The target is a bacterial chromosomal replication initiator DnaA C-terminal domain-containing protein.

Target sequence: MPDIFHAVDSVFGNDPTLARVLKIYLCRQHTVEKLKVIGTNFGISASAVSHACKRVTDRIRINSKLRKKIEKINKKLNRSRSKT

Starting nanobody, numbered sequentially along the chain: QVQLQESGGGLVQAGGSLRLSCAGSGRTSDIVRTAWFRQAPGKEREFVSSINAGGSNTVYRDSVKGRFTIARDNAANAVYLQMNSLKPEDTAVYYCAAKDQFEPDWYWGQGTQVTVSS

Backbone model:
Amino acid sequence: MPDIFHAVDSVFGNDPTLARVLKIYLCRQHTVEKLKVIGTNFGISASAVSHACKRVTDRIRINSKLRKKIEKINKKLNRSRSKT
Amino acid sequence: QVQLQESGGGLVQAGGSLRLSCAGSGRTSDIVRTAWFRQAPGKEREFVSSINAGGSNTVYRDSVKGRFTIARDNAANAVYLQMNSLKPEDTAVYYCAAKDQFEPDWYWGQGTQVTVSS
């Protein structure tokens, strides 16, 4: 998860509210962790994680600029290994 | 959008080996993670192993570490699960699942039966 948080902050660090929601979403996409475990990292419930991910999914469908930035983050995460 | 087909299941004696394959078709370039899950009769589906699209990050359920190896062959659009030192408790239907970068839910294959006899 730390590499996910770093990658999001590098692209969306000037919008902390959006950055937080994208961290939740990308943890769900890039890990096998249950929603409850993801929520613990952000102090929220499993249902709040689910709602946040649905919001991001809906925005990606209509916002090509956001979609392209997410694609860039995903390419970085899929190629890089965690240093730890 | 993504179709997954498992193969390689069967009946094997305890201590034996099987190699499961998951062939992907459709928009496989969007996949960020592929995983194996399993479900025994009367139990919940449980995670077994996963690998990221680049092959650099693998995760294993503790009970299969050292016995199972996940690998991917991007040229073949395939993910494999090498299962060694099989035990009767490994008996289950094994499902391949994939997650693409834009969809929150897993895409699922139809499953392949693995039966380990004692």

All structures and outcomes here come from computational prediction, and none has been measured in an assay.

The first step is R33→G + N52→I, and predicted binding is far weaker than for the starting design, our initial incumbent. Binder R33, in CDR1, hydrogen bonds to the backbone of target H30 and rests against T31, while N52, in CDR2, only grazes target L77 and N78. The variant cannot be placed reliably. Glycine has no side chain to make arginine's bond, a plausible cost, though the isoleucine could also be responsible.

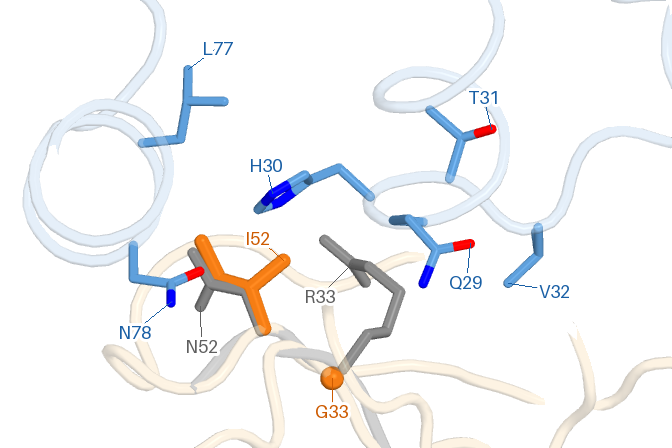
R33→G + N52→I overlaid on the earlier pose near target H30, T31, L77 and N78, with old side chains gray, new ones orange and target residues blue. Throughout, dashed lines are the polar contacts of just the one model drawn; the text counts only contacts that most of the models share.

With R33→N + N52→D, the modelled interface deteriorates sharply, and again no dependable binding mode emerges. Both replacements are polar, but asparagine may be too short to reach the target's H30 backbone, and aspartate gives up the hydrogen bond donor that binder N52 offers. The starting design stays.

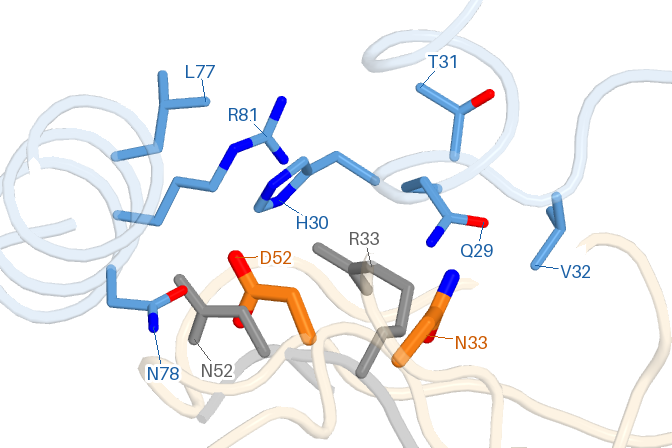
R33→N + N52→D beside target H30, T31, L77 and N78.

A53→P + E103→P is computed to be favorable and becomes the incumbent. In CDR2, proline lies against target N78 just as alanine did. In CDR3, E103's backbone bond to target Q29 gives way to light contact between P103 and target Y25 and T57.

The neighbors rearrange too. Binder K99 gains a bond to the target's T31 backbone, the Q101 backbone switches from target Y25 to Q29, and F102 picks up Y25. Meanwhile, binder D100 loses target Q29 and P104 loses T57. Proline restricts backbone motion, so the loops may be settling into a better-fitting shape, but the two edits cannot be credited separately.

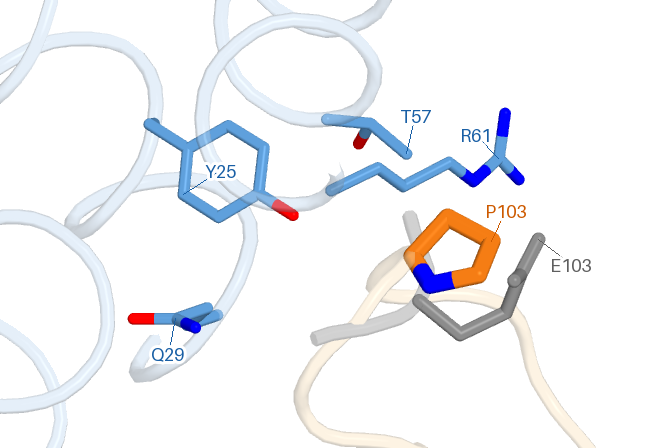
E103→P with target Y25, Q29, T57 and R61.

Q101→K + P104→S scores far below the new incumbent, with no trustworthy placement. Binder Q101 bonds to target N74 and, through its backbone, to Q29, while the P104 ring sits against target Y25, R28 and Q29. Lysine cannot accept a hydrogen bond as glutamine can, and serine offers less surface and rigidity than proline. Either could unsettle CDR3.

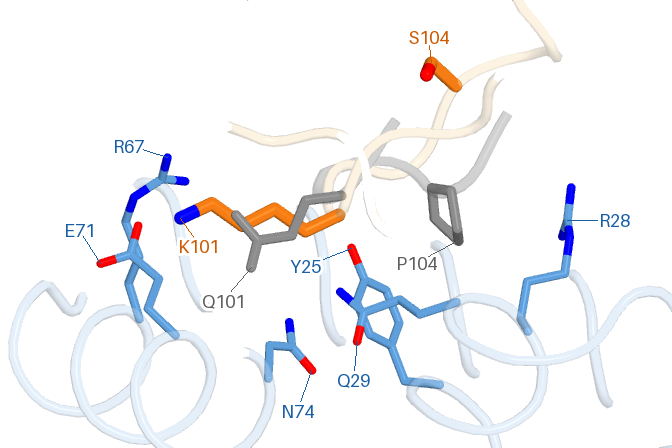
Q101→K + P104→S overlaid on the earlier pose near target Y25, R28, Q29 and N74.

Predicted affinity also decreases steeply for Q101→Y + D105→S. Binder D105 forms a salt bridge with target R28, which neutral serine cannot reproduce, and tyrosine puts a bulky ring where glutamine bonded to target N74. The complex is too uncertain to show which matters more.

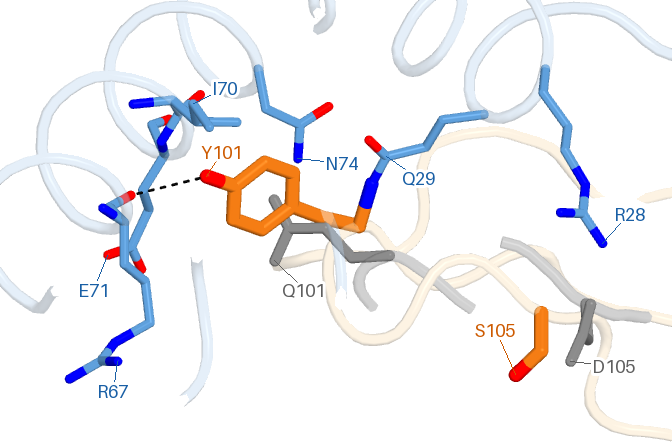
Q101→Y + D105→S near target R28, Q29 and N74.

In CDR2, P53→V + G54→L is computed to be strongly unfavorable, leaving the binding mode unresolved. In the incumbent, P53 touches target N78, and the G54 backbone bonds to both the N78 backbone and S80. With the main chain this close to the target, there may be little room for a large side chain like leucine, although the valine's effect is not separated out.

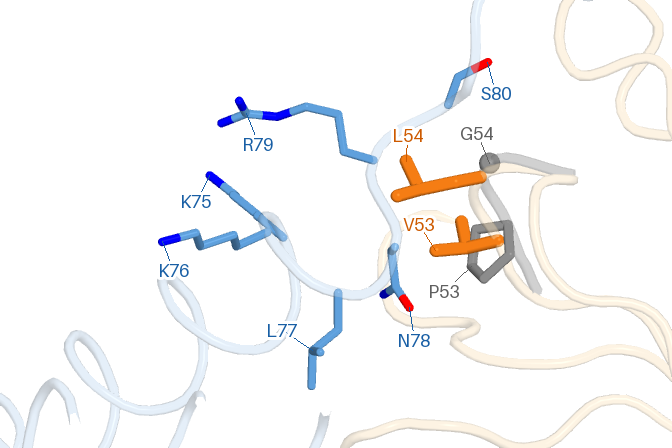
P53→V + G54→L overlaid on the earlier pose near target N78, R79 and S80.

The next step, P53→N + K99→H + F102→Y, makes predicted binding much weaker, and no clear pose survives. Besides changing the contact with target N78, it shortens binder K99, which reaches the backbones of target R28 and T31. It also adds a hydroxyl to binder F102, whose ring nestles among target Y25, I60, R67, I70 and E71. That partly hydrophobic pocket may accommodate a polar tip poorly.

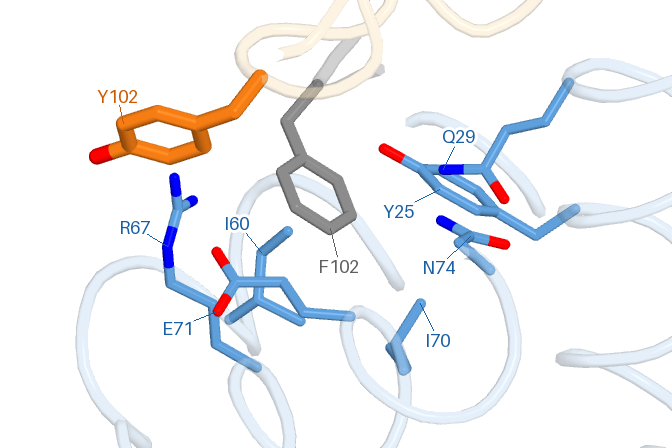
F102→Y overlaid on the earlier pose among target Y25, I60, R67, I70 and E71.

For G54→D + F102→Y + P103→T, the modelled interface is again far worse. The same hydroxyl now comes with a charged side chain at the close approach to target N78, and with loss of the proline that brushes target Y25 and T57. Without a reliable structure, crowding and added loop flexibility are both only guesses.

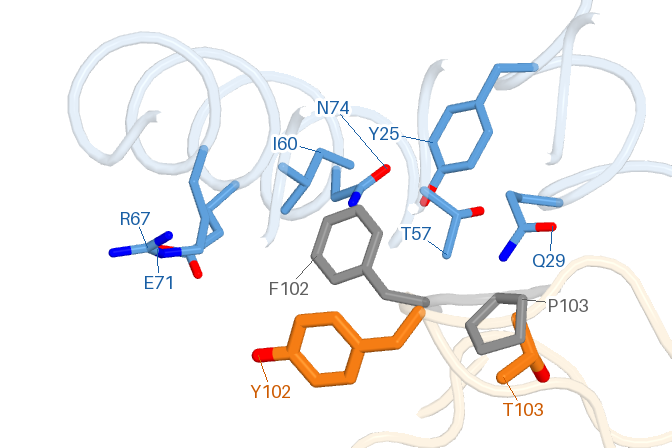
F102→Y + P103→T near target Y25, T57, I60 and R67.

S56→T + P104→D brings a large decrease in predicted affinity and no settled pose. Binder S56 makes only glancing contact with target R79 and R81, so P104 seems the likelier source. Aspartate might look attractive beside target R28, but it removes the ring that fits against Y25, R28 and Q29.

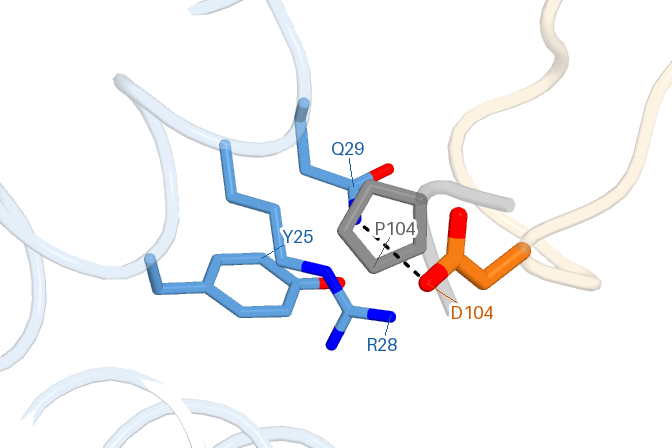
P104→D beside target Y25, R28 and Q29.

Q101→N + P104→T falls well below the incumbent and cannot be docked with confidence. Asparagine keeps glutamine's amide but is one carbon shorter, perhaps too short for target N74. Threonine has some nonpolar surface to offer target Y25, yet lacks proline's backbone constraint.

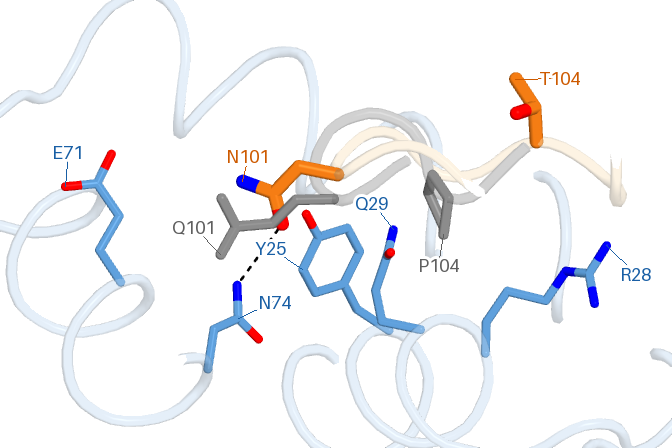
Q101→N + P104→T near target Y25, R28, Q29 and N74.

Combining S50→M + K99→Q + Q101→H is computed to be highly unfavorable. Binder S50, at the edge of CDR2, scarcely meets target V32, and methionine adds bulk there. Glutamine at 99 removes a positive charge close to target R28, but may also weaken the bonds to the target backbone, while histidine alters the group facing target N74. No credible pose is available to separate these effects.

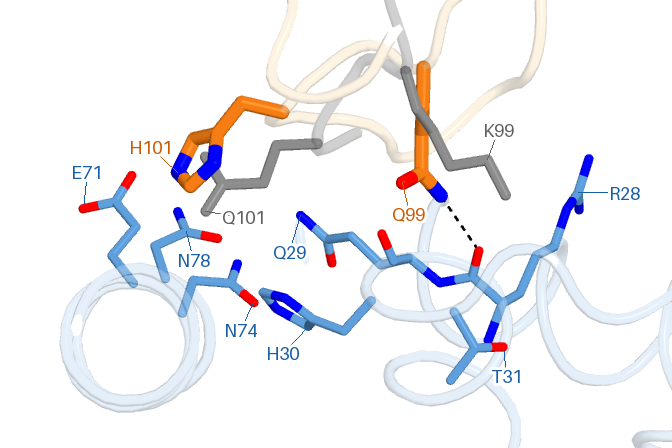
K99→Q + Q101→H near target R28, Q29, T31 and N74.

With G54→D + P104→W, predicted binding weakens drastically and the placement is uncertain. Tryptophan offers far more surface to target Y25, R28 and Q29, but small, charged and large replacements for binder P104 have now all appeared in losing variants. That suggests proline's shape matters, although each had a companion edit, here an aspartate beside target N78.

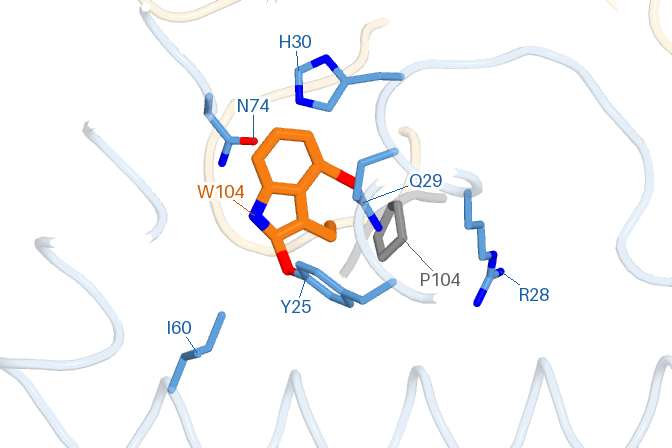
P104→W near target Y25, R28 and Q29.

P53→R + S56→H improves the modelled interface, and both edits carry forward. Arginine keeps the contact with target N78. Where serine only skimmed the target, histidine lies against R81, and position 56 now makes backbone hydrogen bonds with target S82. Binder N52 also gains bonds to the backbones of target N78 and S80, and binder V32 reaches N78.

CDR2 thus appears to hold the target's C-terminal tail more fully. The new contacts make H56 the tempting explanation, but it is not tested alone.

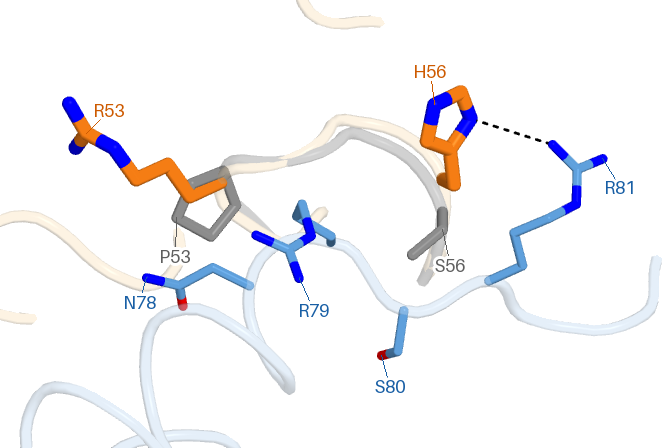
P53→R + S56→H along target N78, R79, S80 and R81.

Against this incumbent, V32→T + H56→Y + T58→Q scores far lower, with no convincing pose. Binder V32, in CDR1, sits against target Q29, H30 and N78, and threonine makes that similarly sized side chain more polar. The other edits touch the two binder residues whose backbones bond to target S82, so their larger side chains might disturb that pairing.

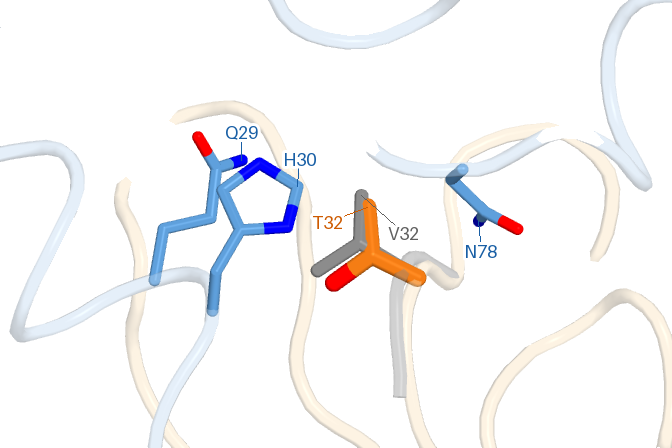
V32→T beside target Q29, H30 and N78.

For G54→S + K99→R, predicted affinity decreases sharply, so the incumbent stands. Here there is a pose to inspect. Serine contacts target N78 and bonds to it through both backbone and side chain. Arginine bonds to the backbones of target R28 and T31, where the incumbent's lysine reaches only R28, and adds contact with R28 despite their like charges.

Elsewhere, binder Q101 gains a backbone bond to target Y25, but binder V32 loses H30 and N78, and N52 loses S80. Those losses may contribute, though the contacts do not readily explain so large a drop.

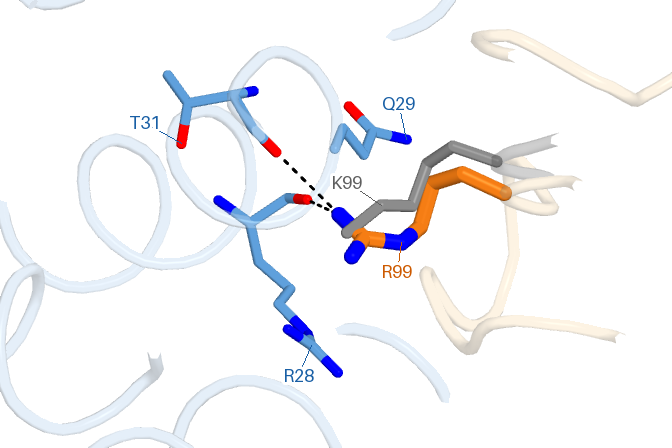
K99→R with target R28, Q29 and T31.

G54→S + K99→R + D100→N scores above the incumbent and replaces it. S54 and R99 make the same contacts as in the previous step. The binder's R53 backbone gains a bond to target N78, and binder V32 keeps H30 in this comparison, although the V32 contact with N78 and the N52 bond to S80 are still lost.

Only D100→N separates these two variants, so it accounts for the reversal on this background. Yet neither aspartate nor asparagine at 100 touches the target consistently. Removing the charge may change how CDR3 arranges itself, but that is an inference the contacts cannot confirm.

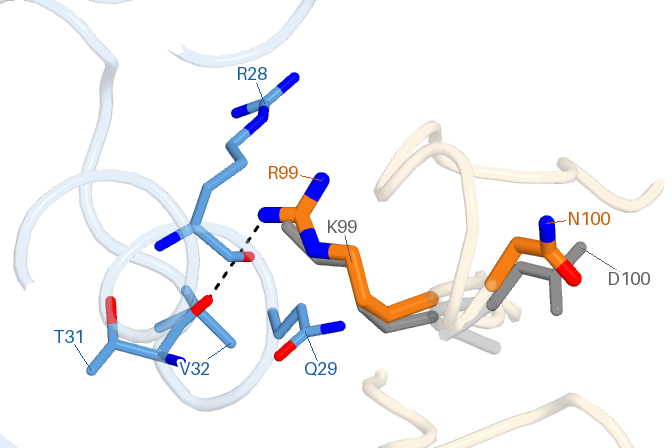
K99→R + D100→N near target R28, Q29, T31 and V32.

R33→S + R53→L + F102→Y makes the modelled interface much worse and leaves no dependable pose, so none of it is kept. Serine probably cannot reach the target's H30 backbone as arginine does, and tyrosine again brings a hydroxyl to the pocket around target I60 and I70. Binder R53 bonds to target N78 through its backbone, which leucine could in principle still do, making the other two edits likelier suspects.

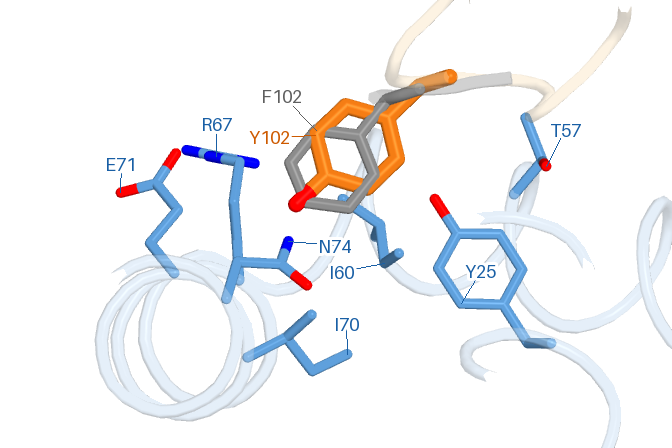
F102→Y among target Y25, I60, R67, I70 and E71.

The best design therefore carries A53→R + G54→S + S56→H + K99→R + D100→N + E103→P. Its interface is confidently modelled, and its predicted binding is far stronger than that of the start.

Final sequence: QVQLQESGGGLVQAGGSLRLSCAGSGRTSDIVRTAWFRQAPGKEREFVSSINRSGHNTVYRDSVKGRFTIARDNAANAVYLQMNSLKPEDTAVYYCAARNQFPPDWYWGQGTQVTVSS

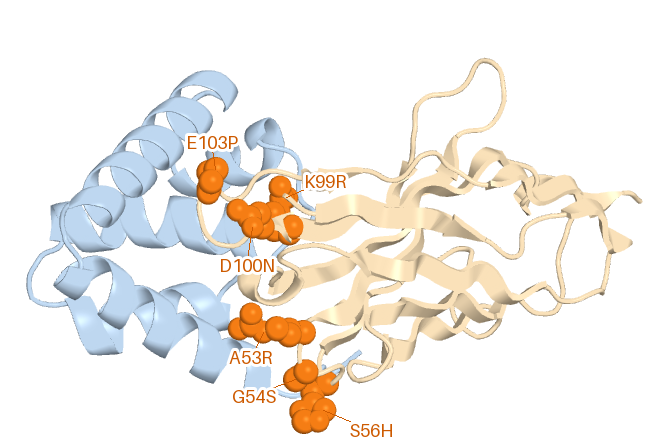
The whole final complex, with the target pale blue, the binder pale orange and side chains that differ from the start shown as orange spheres.

Against this target, the predictions favor a CDR3 with phenylalanine at 102 for the pocket formed by target Y25, I60, R67, I70 and E71. Around it they favor glutamine at 101 for target N74, and prolines at 103 and 104 against target T57 and the Y25/R28/Q29 surface. Long hydrogen bond donors at binder 33 and 99 reach the target backbone at R28, H30 and T31, with binder V32 resting on Q29.

In CDR2, the favored arrangement follows the target's tail from N78 to S82, largely through backbone bonds. It uses asparagine at 52, arginine at 53, a small residue at 54, histidine at 56 and threonine at 58. S54 and R99 are favored together only when neutral N100 accompanies them.

The predictions argue against shortening binder R33, replacing Q101 or P104, adding a hydroxyl to F102, or putting leucine or aspartate at 54. Each of these appears only alongside other edits, so they are warning patterns whose individual costs remain unknown.